Tuning an antibody Fv against a DUF721 domain-containing protein

The target is a DUF721 domain-containing protein from a Pseudomonadota bacterium. Nothing here rests on measurement: every structure and every effect on binding is predicted.

Target sequence: MALTSIGSILKKIASERNWEERLRVYSVWDCWDEVVGSVIARQAQPKSFKQGCLWVGVSDPMWMHHLQMSKEIIRDNLNTKLGSLLIKDIRFTLSAPGPHKDVASQENSTGPDRK

Starting design: VH: QVQLVQSGAEVKKPGASVKVSCKASGYTFTDESMSWVRQAPGQGLEWMGVILFEGLIQYAQKLQGRVTMTTDTSTSTAYMELRSLRSDDTAVYYCARLSETGFDVWGQGTTVTVSS VL: DIQMTQSPSSLSASVGDRVTITCRASEDIEDYLSWYQQKPGKAPKLLIYAASYLQTGVPSRFSGSGSGTDFTLTISSLQPEDFATYYCQQYDRRTTFGQGTKLEIK

A model of the two together, with the target as the first chain:
């Protein structure tokens, strides 16, 4: 205590918990295919996670309505796999369209965080 | 031509169960999902739940525990069973196909009357 | 748990009028909104999806607009066959319908 303030200790604990939470979120990429099944996994993949929201890229607009109707089930199944209620919402975007997408920028440099 | 043909009208007593069928034709049944929507007399539409083509199921929270939705792919038929019926379950029950544009094809409706 | 509130609950209009029906979501639903038409004794019919896209076979006098929480359905020149009740539906999450707007033609 004399060498370290209580404020300093609390900051260290918060930093460690934030790191554990981020690692837990990255497990989403590992279990996504299992949770959604192979058909959906080929058409939709996680892109990023921020502020409780998992952003998922969708390759074909024909899947958007089905995915919207399923997102609460997917969220709940993911949170069960994670062992906590980290995912509060799932949002779908058309980010990997079929034939016309210029995909050079999709090489996952910084967008999807480290794998 | 895509069609959804539902089973006939039912009269039930409180506490009983009802199972409504919805036979699909004119499309690949396993490629699309099926939803159920009901409408009490003089009231608006109430979503009951969906069974997605890969087998995921979501029910309306109000009906959780009383409703079961299933499919039989060999007959291209969807089923909705509602248990522990009450008088306020009196409604027309619709099946509706969930396609890329939404509930684009509807069954003709099945009237379920719950009365003592 | 998104509430969809339609306005007005009913209205009367003449053939040829431009009619606007509104739908308000209790939370931001982006453009995940559909419009349905229901005539007495019939199943609902899909008119508009994704707030503004016209379903195949729906007359071009129907149009939809809006995003976020405020949406409109417009009939540009009302026809006698447009007498019906209109419902909005959100599908951003667990789907819900608006309470309906009854359109009467005078």
């Amino acid at each position: 205590m004399a060498l370290t303030s209580i404020g300093s200790i609390l900051k260290k604990i918060a930093s460690e918990r934030n790191w554990e939470e981020r690692l837990r979120v990255y497990s989403v990429w590992d279990c996504w295919d299992e949770v959604v099944g192979s058909v959906i996994a080929r058409q939709a993949q996680p892109k990023s996670f921020k502020q409780g929201c998992l952003w998922v890229g969708v390759s074909d607009p024909m899947w958007m309505h089905h995915l919207q109707m399923s997102k609460e089930i997917i969220r709940d199944n993911l949170n069960t796999k994670l062992g906590s209620l980290l995912i509060k919402d799932i949002r779908f975007t058309l980010s990997a369209p079929g034939p016309h997408k210029d995909v050079a920028s999709q090489e996952n440099s910084t967008g999807p965080d480290r794998k | 031509q895509v069609q959804l043909v539902q089973s006939g009208a039912e009269v039930k007593k409180p506490g009983a169960s009802v199972k409504v069928s919805c036979k699909a034709s004119g499309y690949t049944f396993t490629d699309e999902s099926m939803s159920w929507v009901r409408q009490a007399p003089g009231q608006g539409l109430e979503w009951m739940g969906v069974i997605l083509f890969e087998g995921l199921i979501q029910y309306a929270q109000k009906l959780q525990g009383r409703v079961t939705m299933t499919t039989d792919t060999s007959t291209s038929t969807a089923y909705m069973e509602l248990r522990s019926l009450r008088s306020d379950d009196t409604a027309v029950y619709y099946c509706a196909r969930l396609s890329e544009t939404g509930f684009d094809v509807w069954g003709q409706g099945t009237t379920v009357t719950v009365s003592s | 748990d998104i509430q969809m509130t339609q306005s007005p609950s009913s209205l009367s209009a003449s053939v040829g009028d431009r009619v606007t029906i509104t739908c308000r979501a209790s939370e931001d639903i982006e453009d995940y909104l559909s419009w349905y038409q229901q005539k007495p004794g019939k199943a609902p019919k899909l008119l508009i999806y994704a707030a503004s896209y016209l379903q195949t076979g729906v007359p071009s006098r129907f149009s939809g607009s809006g995003s976020g929480t405020d949406f409109t359905l417009t009939i540009s020149s009302l026809q006698p066959e447009d007498f019906a009740t209109y419902y909005c539906q959100q599908y951003d999450r667990r789907t819900t319908f608006g309470q309906g707007t009854k359109l009467e033609i005078k």

Binder residues carry H: for the heavy chain or L: for the light chain and are numbered sequentially along each. Residues without a prefix belong to the target.

The starting design straddles a helical stretch of the target. H:Trp47, H:Val50, H:Leu98, H:Phe103 and L:Thr95 surround Met69, while heavy-chain loops also reach Met62, His65 and His66. The light chain contacts Gln68 and forms salt bridges with Lys71, Glu72 and Arg91. Each round tests swaps on the parent, the best design so far, which changes only when a variant outperforms it.

1. H:p.Phe53Pro, when placed in the parent, unfavorably shifts predicted binding. The CDR-H2 phenylalanine rests against Val39, Trp63 and His66, and the proline variant yields no dependable model of the complex. Proline has far less reach and restricts the backbone, so it may both uncover this largely hydrophobic patch and bend the loop.

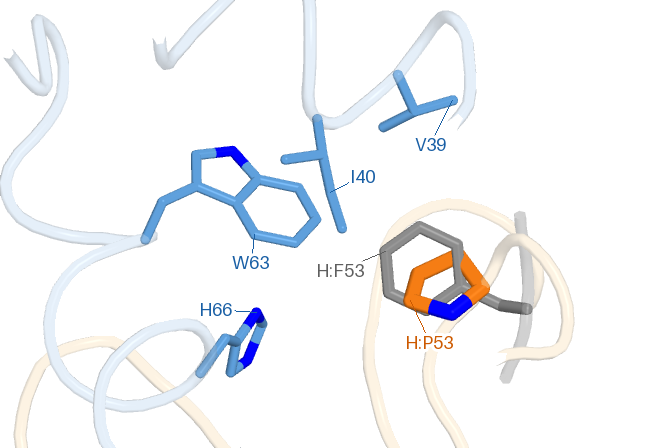
H:p.Phe53Pro near Val39, Trp63 and His66, with the old side chain gray, the new one orange and target residues blue. Here and below, any dashes link polar atoms that lie close in one sampled model; some don't hold up in repeat predictions, and the text doesn't count them.

2. Here is the call for H:p.Thr101Ser + L:p.Asp92Tyr: predicted binding is up. In CDR-H3, serine only grazes His65, as threonine did. In CDR-L3, tyrosine keeps the backbone hydrogen bond to Lys71 but trades the salt bridge for packing, which suits lysine's long hydrocarbon stem. Nearby, L:Arg93 gains a salt bridge to Glu72 and H:Gln58 bonds to the Ile73 backbone. Neither swap can take sole credit, and both enter the parent.

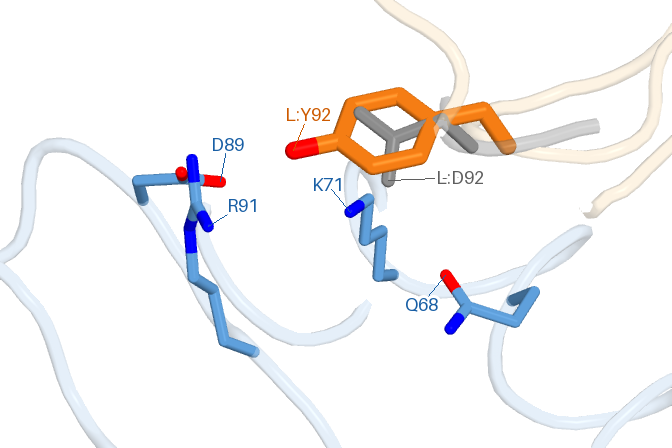
L:p.Asp92Tyr with Gln68, Lys71, Asp89 and Arg91.

3. For binding to the target, H:p.Gly102Arg is predicted to be detrimental. This CDR-H3 glycine lies close enough to hydrogen-bond to His65 through its backbone. With arginine, the binder cannot be placed reliably. A long, charged side chain probably lacks room here, or disturbs a loop shape that glycine allows.

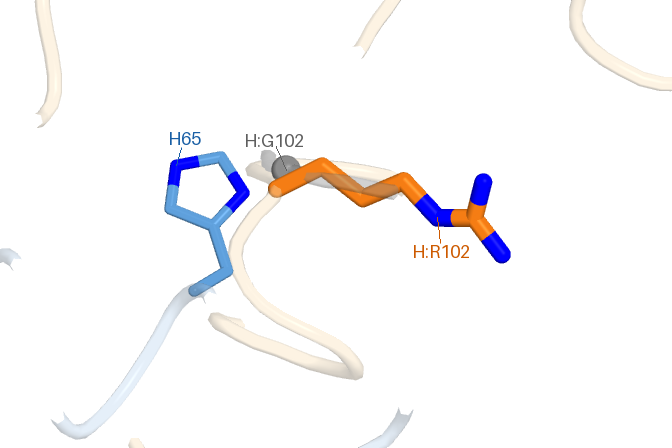
H:p.Gly102Arg laid onto the parent's pose, beside His65.

4. The complex bearing L:p.Arg93Gln is predicted to be much looser than the parent's. The CDR-L3 arginine lies along Lys71 and Glu72 and pairs with the latter's charge, whereas the variant's position on the target is uncertain. Glutamine is shorter and neutral, so lost reach, lost charge or both could be responsible.

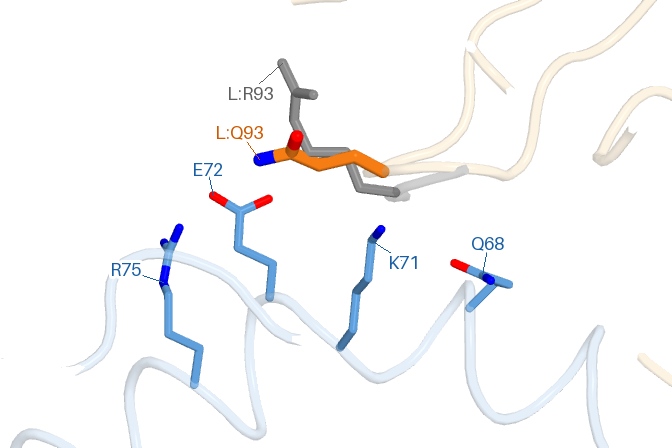
L:p.Arg93Gln with Gln68, Lys71, Glu72 and Arg75.

5. Placed in the parent, H:p.Gln58Ser + L:p.Tyr32Leu shifts predicted binding very unfavorably. H:Gln58 in CDR-H2 packs against Ile73 and bonds to its backbone. L:Tyr32 in CDR-L1 covers Met64 and Gln68 and hydrogen-bonds to Gln68. No trustworthy arrangement emerges for the variant. Serine may fall short of the target and leucine lacks a flat ring, but the blame cannot be divided.

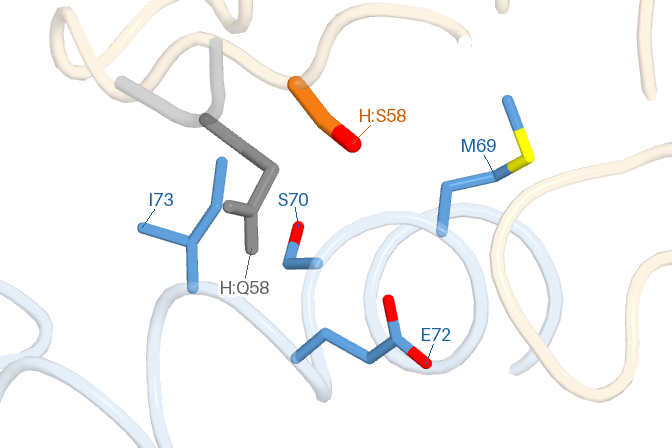
H:p.Gln58Ser with Met69, Ser70, Glu72 and Ile73.

6. The call for L:p.Thr95Ser is that predicted binding is sharply up. This CDR-L3 position touches Met69 before and after losing its methyl group. Elsewhere, H:Ser33 and H:Val50 gain packing against His66, and H:Leu52 against Ile40, while H:Leu98, H:Gly102 and L:Tyr92 lose backbone hydrogen bonds to the target. A smaller neighbor for Met69 perhaps lets the whole interface settle differently. The serine joins the parent.

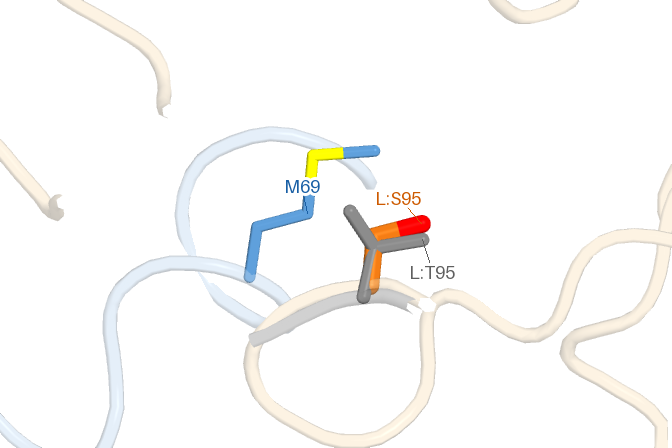
L:p.Thr95Ser beside Met69.

7. For binding, H:p.Leu56Arg + L:p.Tyr32Trp is predicted to be strongly detrimental. H:Leu56 in CDR-H2 nestles against Ser70, Ile73 and Ile74, with a backbone bond to His66, and L:Tyr32 holds Gln68. The variant has no credible bound model. Putting charge among isoleucines is plausibly costly, though the bulkier tryptophan could be at fault too.

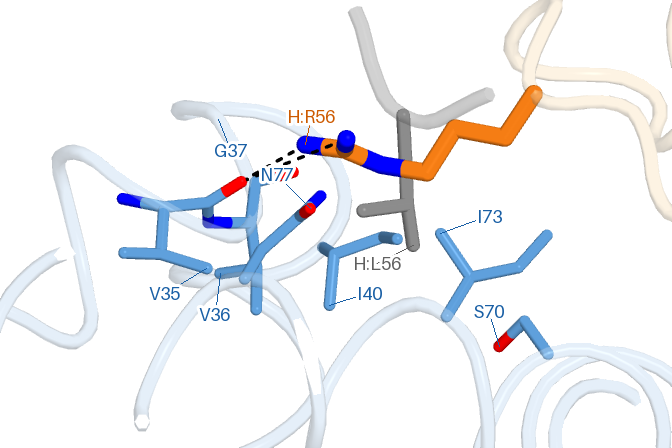
H:p.Leu56Arg with Val36, Ile40, Ser70 and Ile73.

8. With H:p.Glu32Tyr, the modelled complex is likely tighter than with the parent. The CDR-H1 glutamate hardly reaches Met62, but tyrosine packs against it, and the good match between aromatic rings and methionine may explain the gain. H:Glu54 and L:Arg94 add hydrogen bonds to Val39 and Glu72, respectively. Among the losses are H:Val50's contact with Met69 and L:Arg93's salt bridge, so that bridge seems dispensable. This variant becomes the parent.

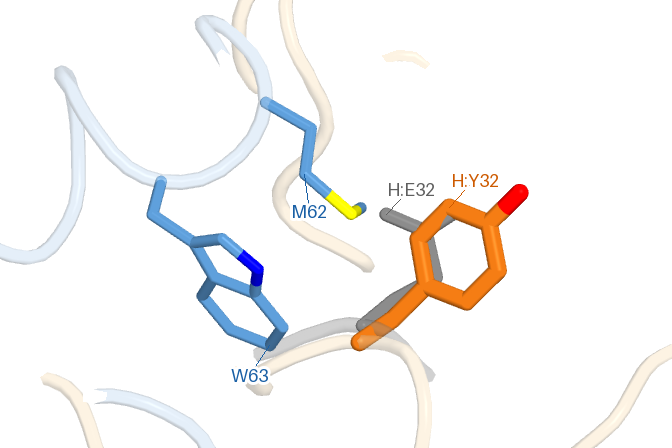
H:p.Glu32Tyr with Met62 and Trp63.

9. H:p.Asp31Ser, when placed in the parent, leaves predicted binding about where it was. Both side chains at this CDR-H1 position merely brush Met62 and Trp63, so the charge seems to matter little. H:Glu54 loses its bond to the Val39 backbone without evident cost. The parent keeps aspartate.

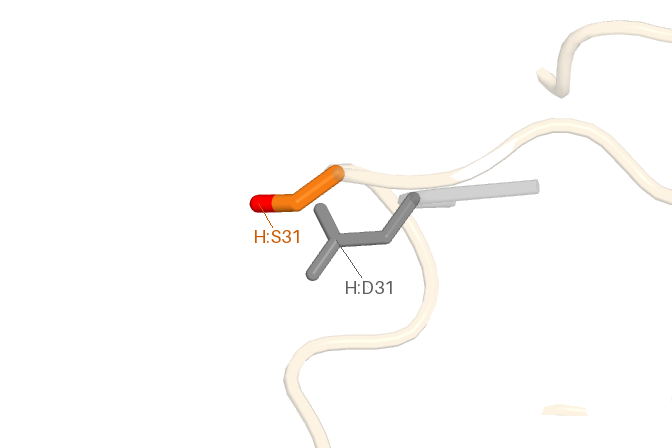
H:p.Asp31Ser, with no target residue close enough to draw.

10. Here is the call for H:p.Glu54Phe + L:p.Arg93Tyr: predicted binding is far down. The CDR-H2 glutamate hydrogen-bonds to Ser38 and the backbone of Ser38 and Val39; phenylalanine instead lodges against Ile40, Trp63, His66, Leu67 and Ser70. The tyrosine keeps arginine's packing on Lys71 and Glu72 and adds bonds to Lys88 and Asp89. These new contacts may not repay the lost polar anchor, lost charges and displaced packing of H:Ser33, H:Val50 and H:Leu52.

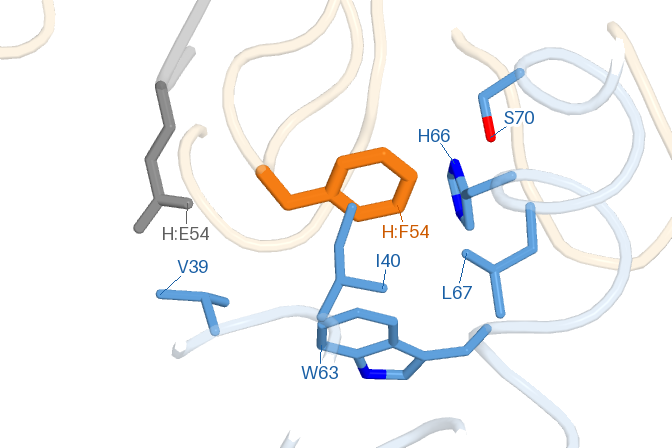
H:p.Glu54Phe with Ile40, Trp63, His66, Leu67 and Ser70, the parent laid onto the new pose.

11. For binding, L:p.Tyr32His + L:p.Tyr92Trp is predicted to be neutral. Histidine preserves both the packing and the hydrogen bond at Gln68. L:Tyr92 by now only skims the target, while tryptophan leans on Arg91 and restores the backbone bond to Lys71. Both sites seem to accept another ring, although opposing effects could cancel. Neither swap is kept.

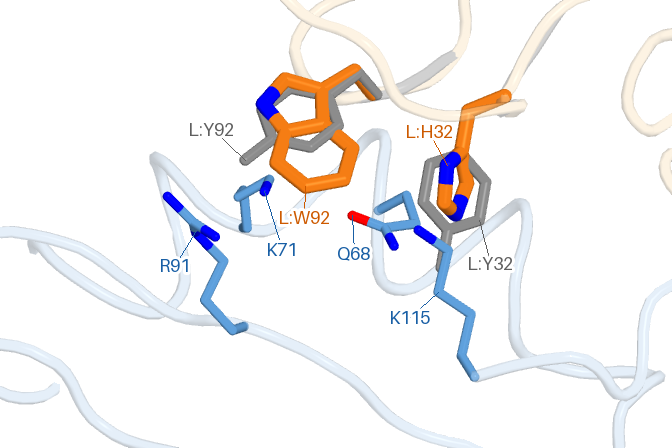
L:p.Tyr32His + L:p.Tyr92Trp with Gln68, Lys71 and Arg91, the parent laid onto the new pose.

12. The predicted complex bearing H:p.Phe103Tyr is likely no different in strength from the parent's. Either ring at this CDR-H3 position packs against Met69. The added hydroxyl finds no partner on the target and appears simply to be tolerated, so phenylalanine stays.

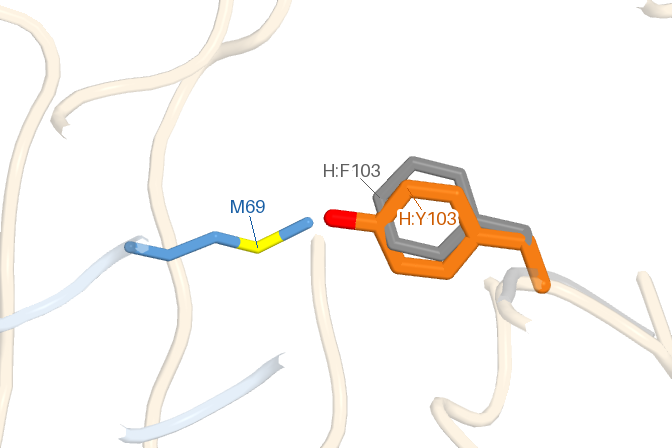
H:p.Phe103Tyr beside Met69, the parent laid onto the new pose.

13. In the parent, L:p.Tyr92Arg + L:p.Arg94Gly shifts predicted binding steeply downward. The new arginine, replacing a lightly engaged tyrosine, pairs with Asp89 but sits near the like charges of Lys71 and Arg91. Glycine gives up L:Arg94's salt bridge, packing and backbone bond with Glu72, and framework residue H:Trp47 loses Met69. Repulsion, the lost grip on Glu72 or a floppier CDR-L3 could each contribute.

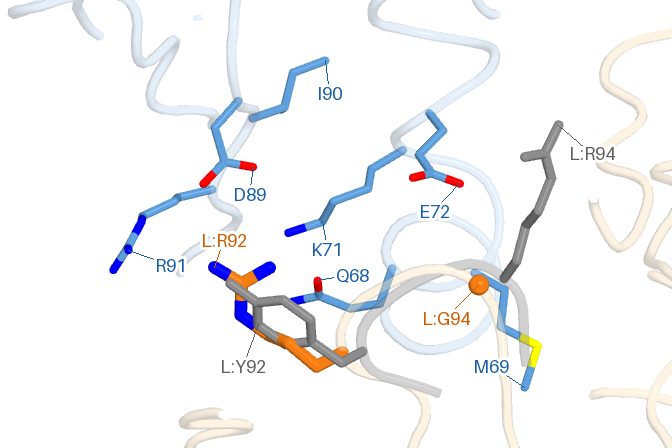
L:p.Tyr92Arg + L:p.Arg94Gly with Met69, Lys71, Glu72, Asp89 and Arg91.

14. The call for H:p.Phe53Tyr + L:p.Tyr91Lys is that predicted binding is markedly down. H:Tyr53 touches Val39 just as phenylalanine did. In CDR-L3, L:Tyr91 spans His65 and Met69, but lysine retains only Met69. The binder shifts, and L:Ser95 loses its own Met69 contact. A charge in this hydrophobic center is the likelier culprit, though it is not tested alone.

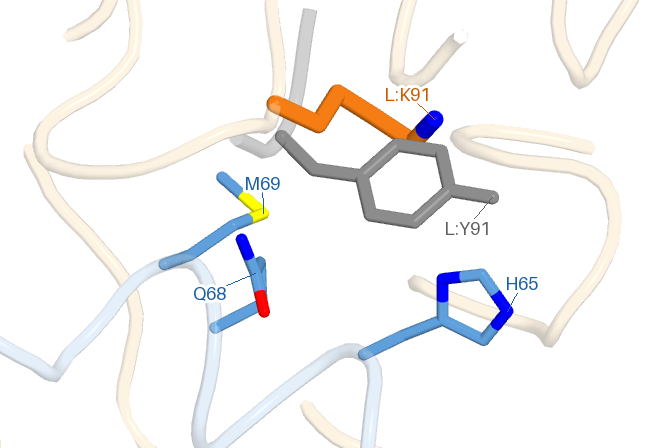
L:p.Tyr91Lys with His65, Gln68 and Met69.

15. For binding, L:p.Tyr32Phe is expected to be neutral. Phenylalanine drops the hydrogen bond to Gln68 but still packs there and also reaches Met64. Together with the histidine variant, this suggests that a modest-sized ring matters more than the hydroxyl. The parent retains tyrosine.

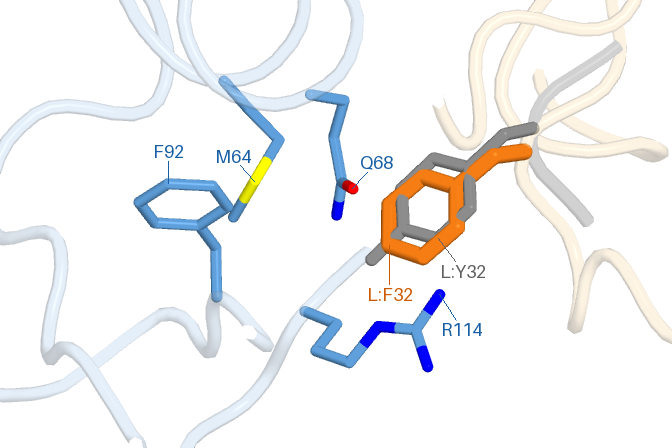
L:p.Tyr32Phe with Met64, Gln68, Phe92 and Arg114.

16. With L:p.Arg94Lys, the modelled complex is likely about as tight as the parent's. Lysine keeps the packing and salt bridge at Glu72, while the backbone bond moves from Glu72 to Met69. Unlike glycine, it remains long and positive, which is probably what this site needs. Arginine stays.

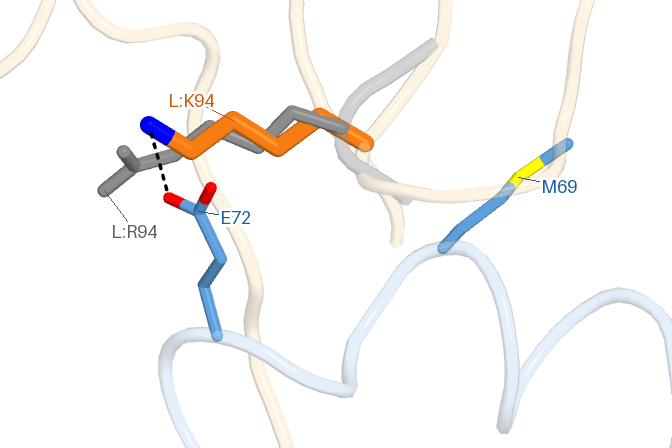
L:p.Arg94Lys with Met69 and Glu72, the parent laid onto the new pose.

17. H:p.Ser101Ala, when placed in the parent, leaves predicted binding essentially unchanged and is not kept. Alanine, like serine and threonine, scarcely touches His65. This indifference hints that the gain in round 2 came from L:Tyr92, without proving it.

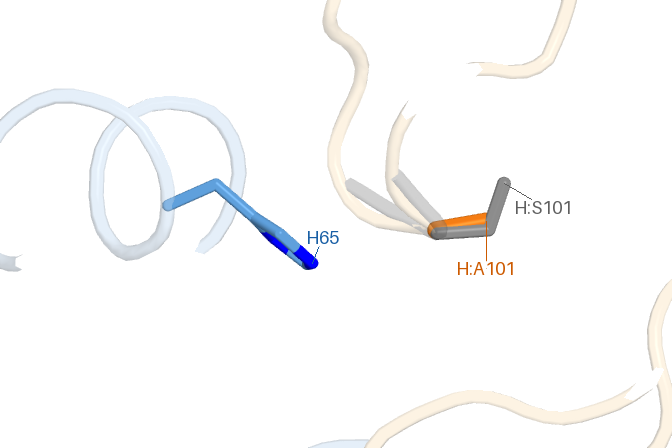
H:p.Ser101Ala beside His65, the parent laid onto the new pose.

The best design is the parent from round 8, carrying H:p.Glu32Tyr + H:p.Thr101Ser + L:p.Asp92Tyr + L:p.Thr95Ser. Its interface is modelled with confidence, and its predicted binding is far better than the starting design's.

Final design: VH: QVQLVQSGAEVKKPGASVKVSCKASGYTFTDYSMSWVRQAPGQGLEWMGVILFEGLIQYAQKLQGRVTMTTDTSTSTAYMELRSLRSDDTAVYYCARLSESGFDVWGQGTTVTVSS VL: DIQMTQSPSSLSASVGDRVTITCRASEDIEDYLSWYQQKPGKAPKLLIYAASYLQTGVPSRFSGSGSGTDFTLTISSLQPEDFATYYCQQYYRRSTFGQGTKLEIK

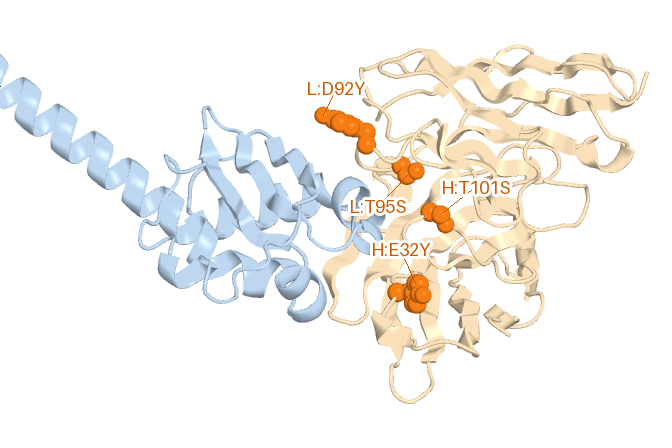
The final complex, with the target pale blue, the binder pale orange and side chains that differ from the start as orange spheres.

The predictions favor an uncharged, largely hydrophobic cradle for Met69, built from H:Trp47, H:Leu98, phenylalanine or tyrosine at H:103, L:Tyr91 and a small serine at L:95. Around it, they favor aromatic rings at H:32 for Met62, at H:53 for Val39 and at L:32 for Gln68, with tyrosine or tryptophan at L:92. Glu72 is best served by arginine at L:93 and arginine or lysine at L:94. The best model also keeps H:Leu56 against Val36 and Ile74, H:Gln58 at Ile73, and H:Glu54 bonded to Ser38. H:31 and H:101 accept the small side chains tried.

The predictions disfavor proline at H:53, arginine in place of H:Gly102 and glutamine at L:93. They also warn against positive charge at H:56, L:91 or L:92, glycine at L:94, serine at H:58, phenylalanine at H:54, tyrosine at L:93, and leucine or tryptophan at L:32, although each of these is seen only alongside another swap.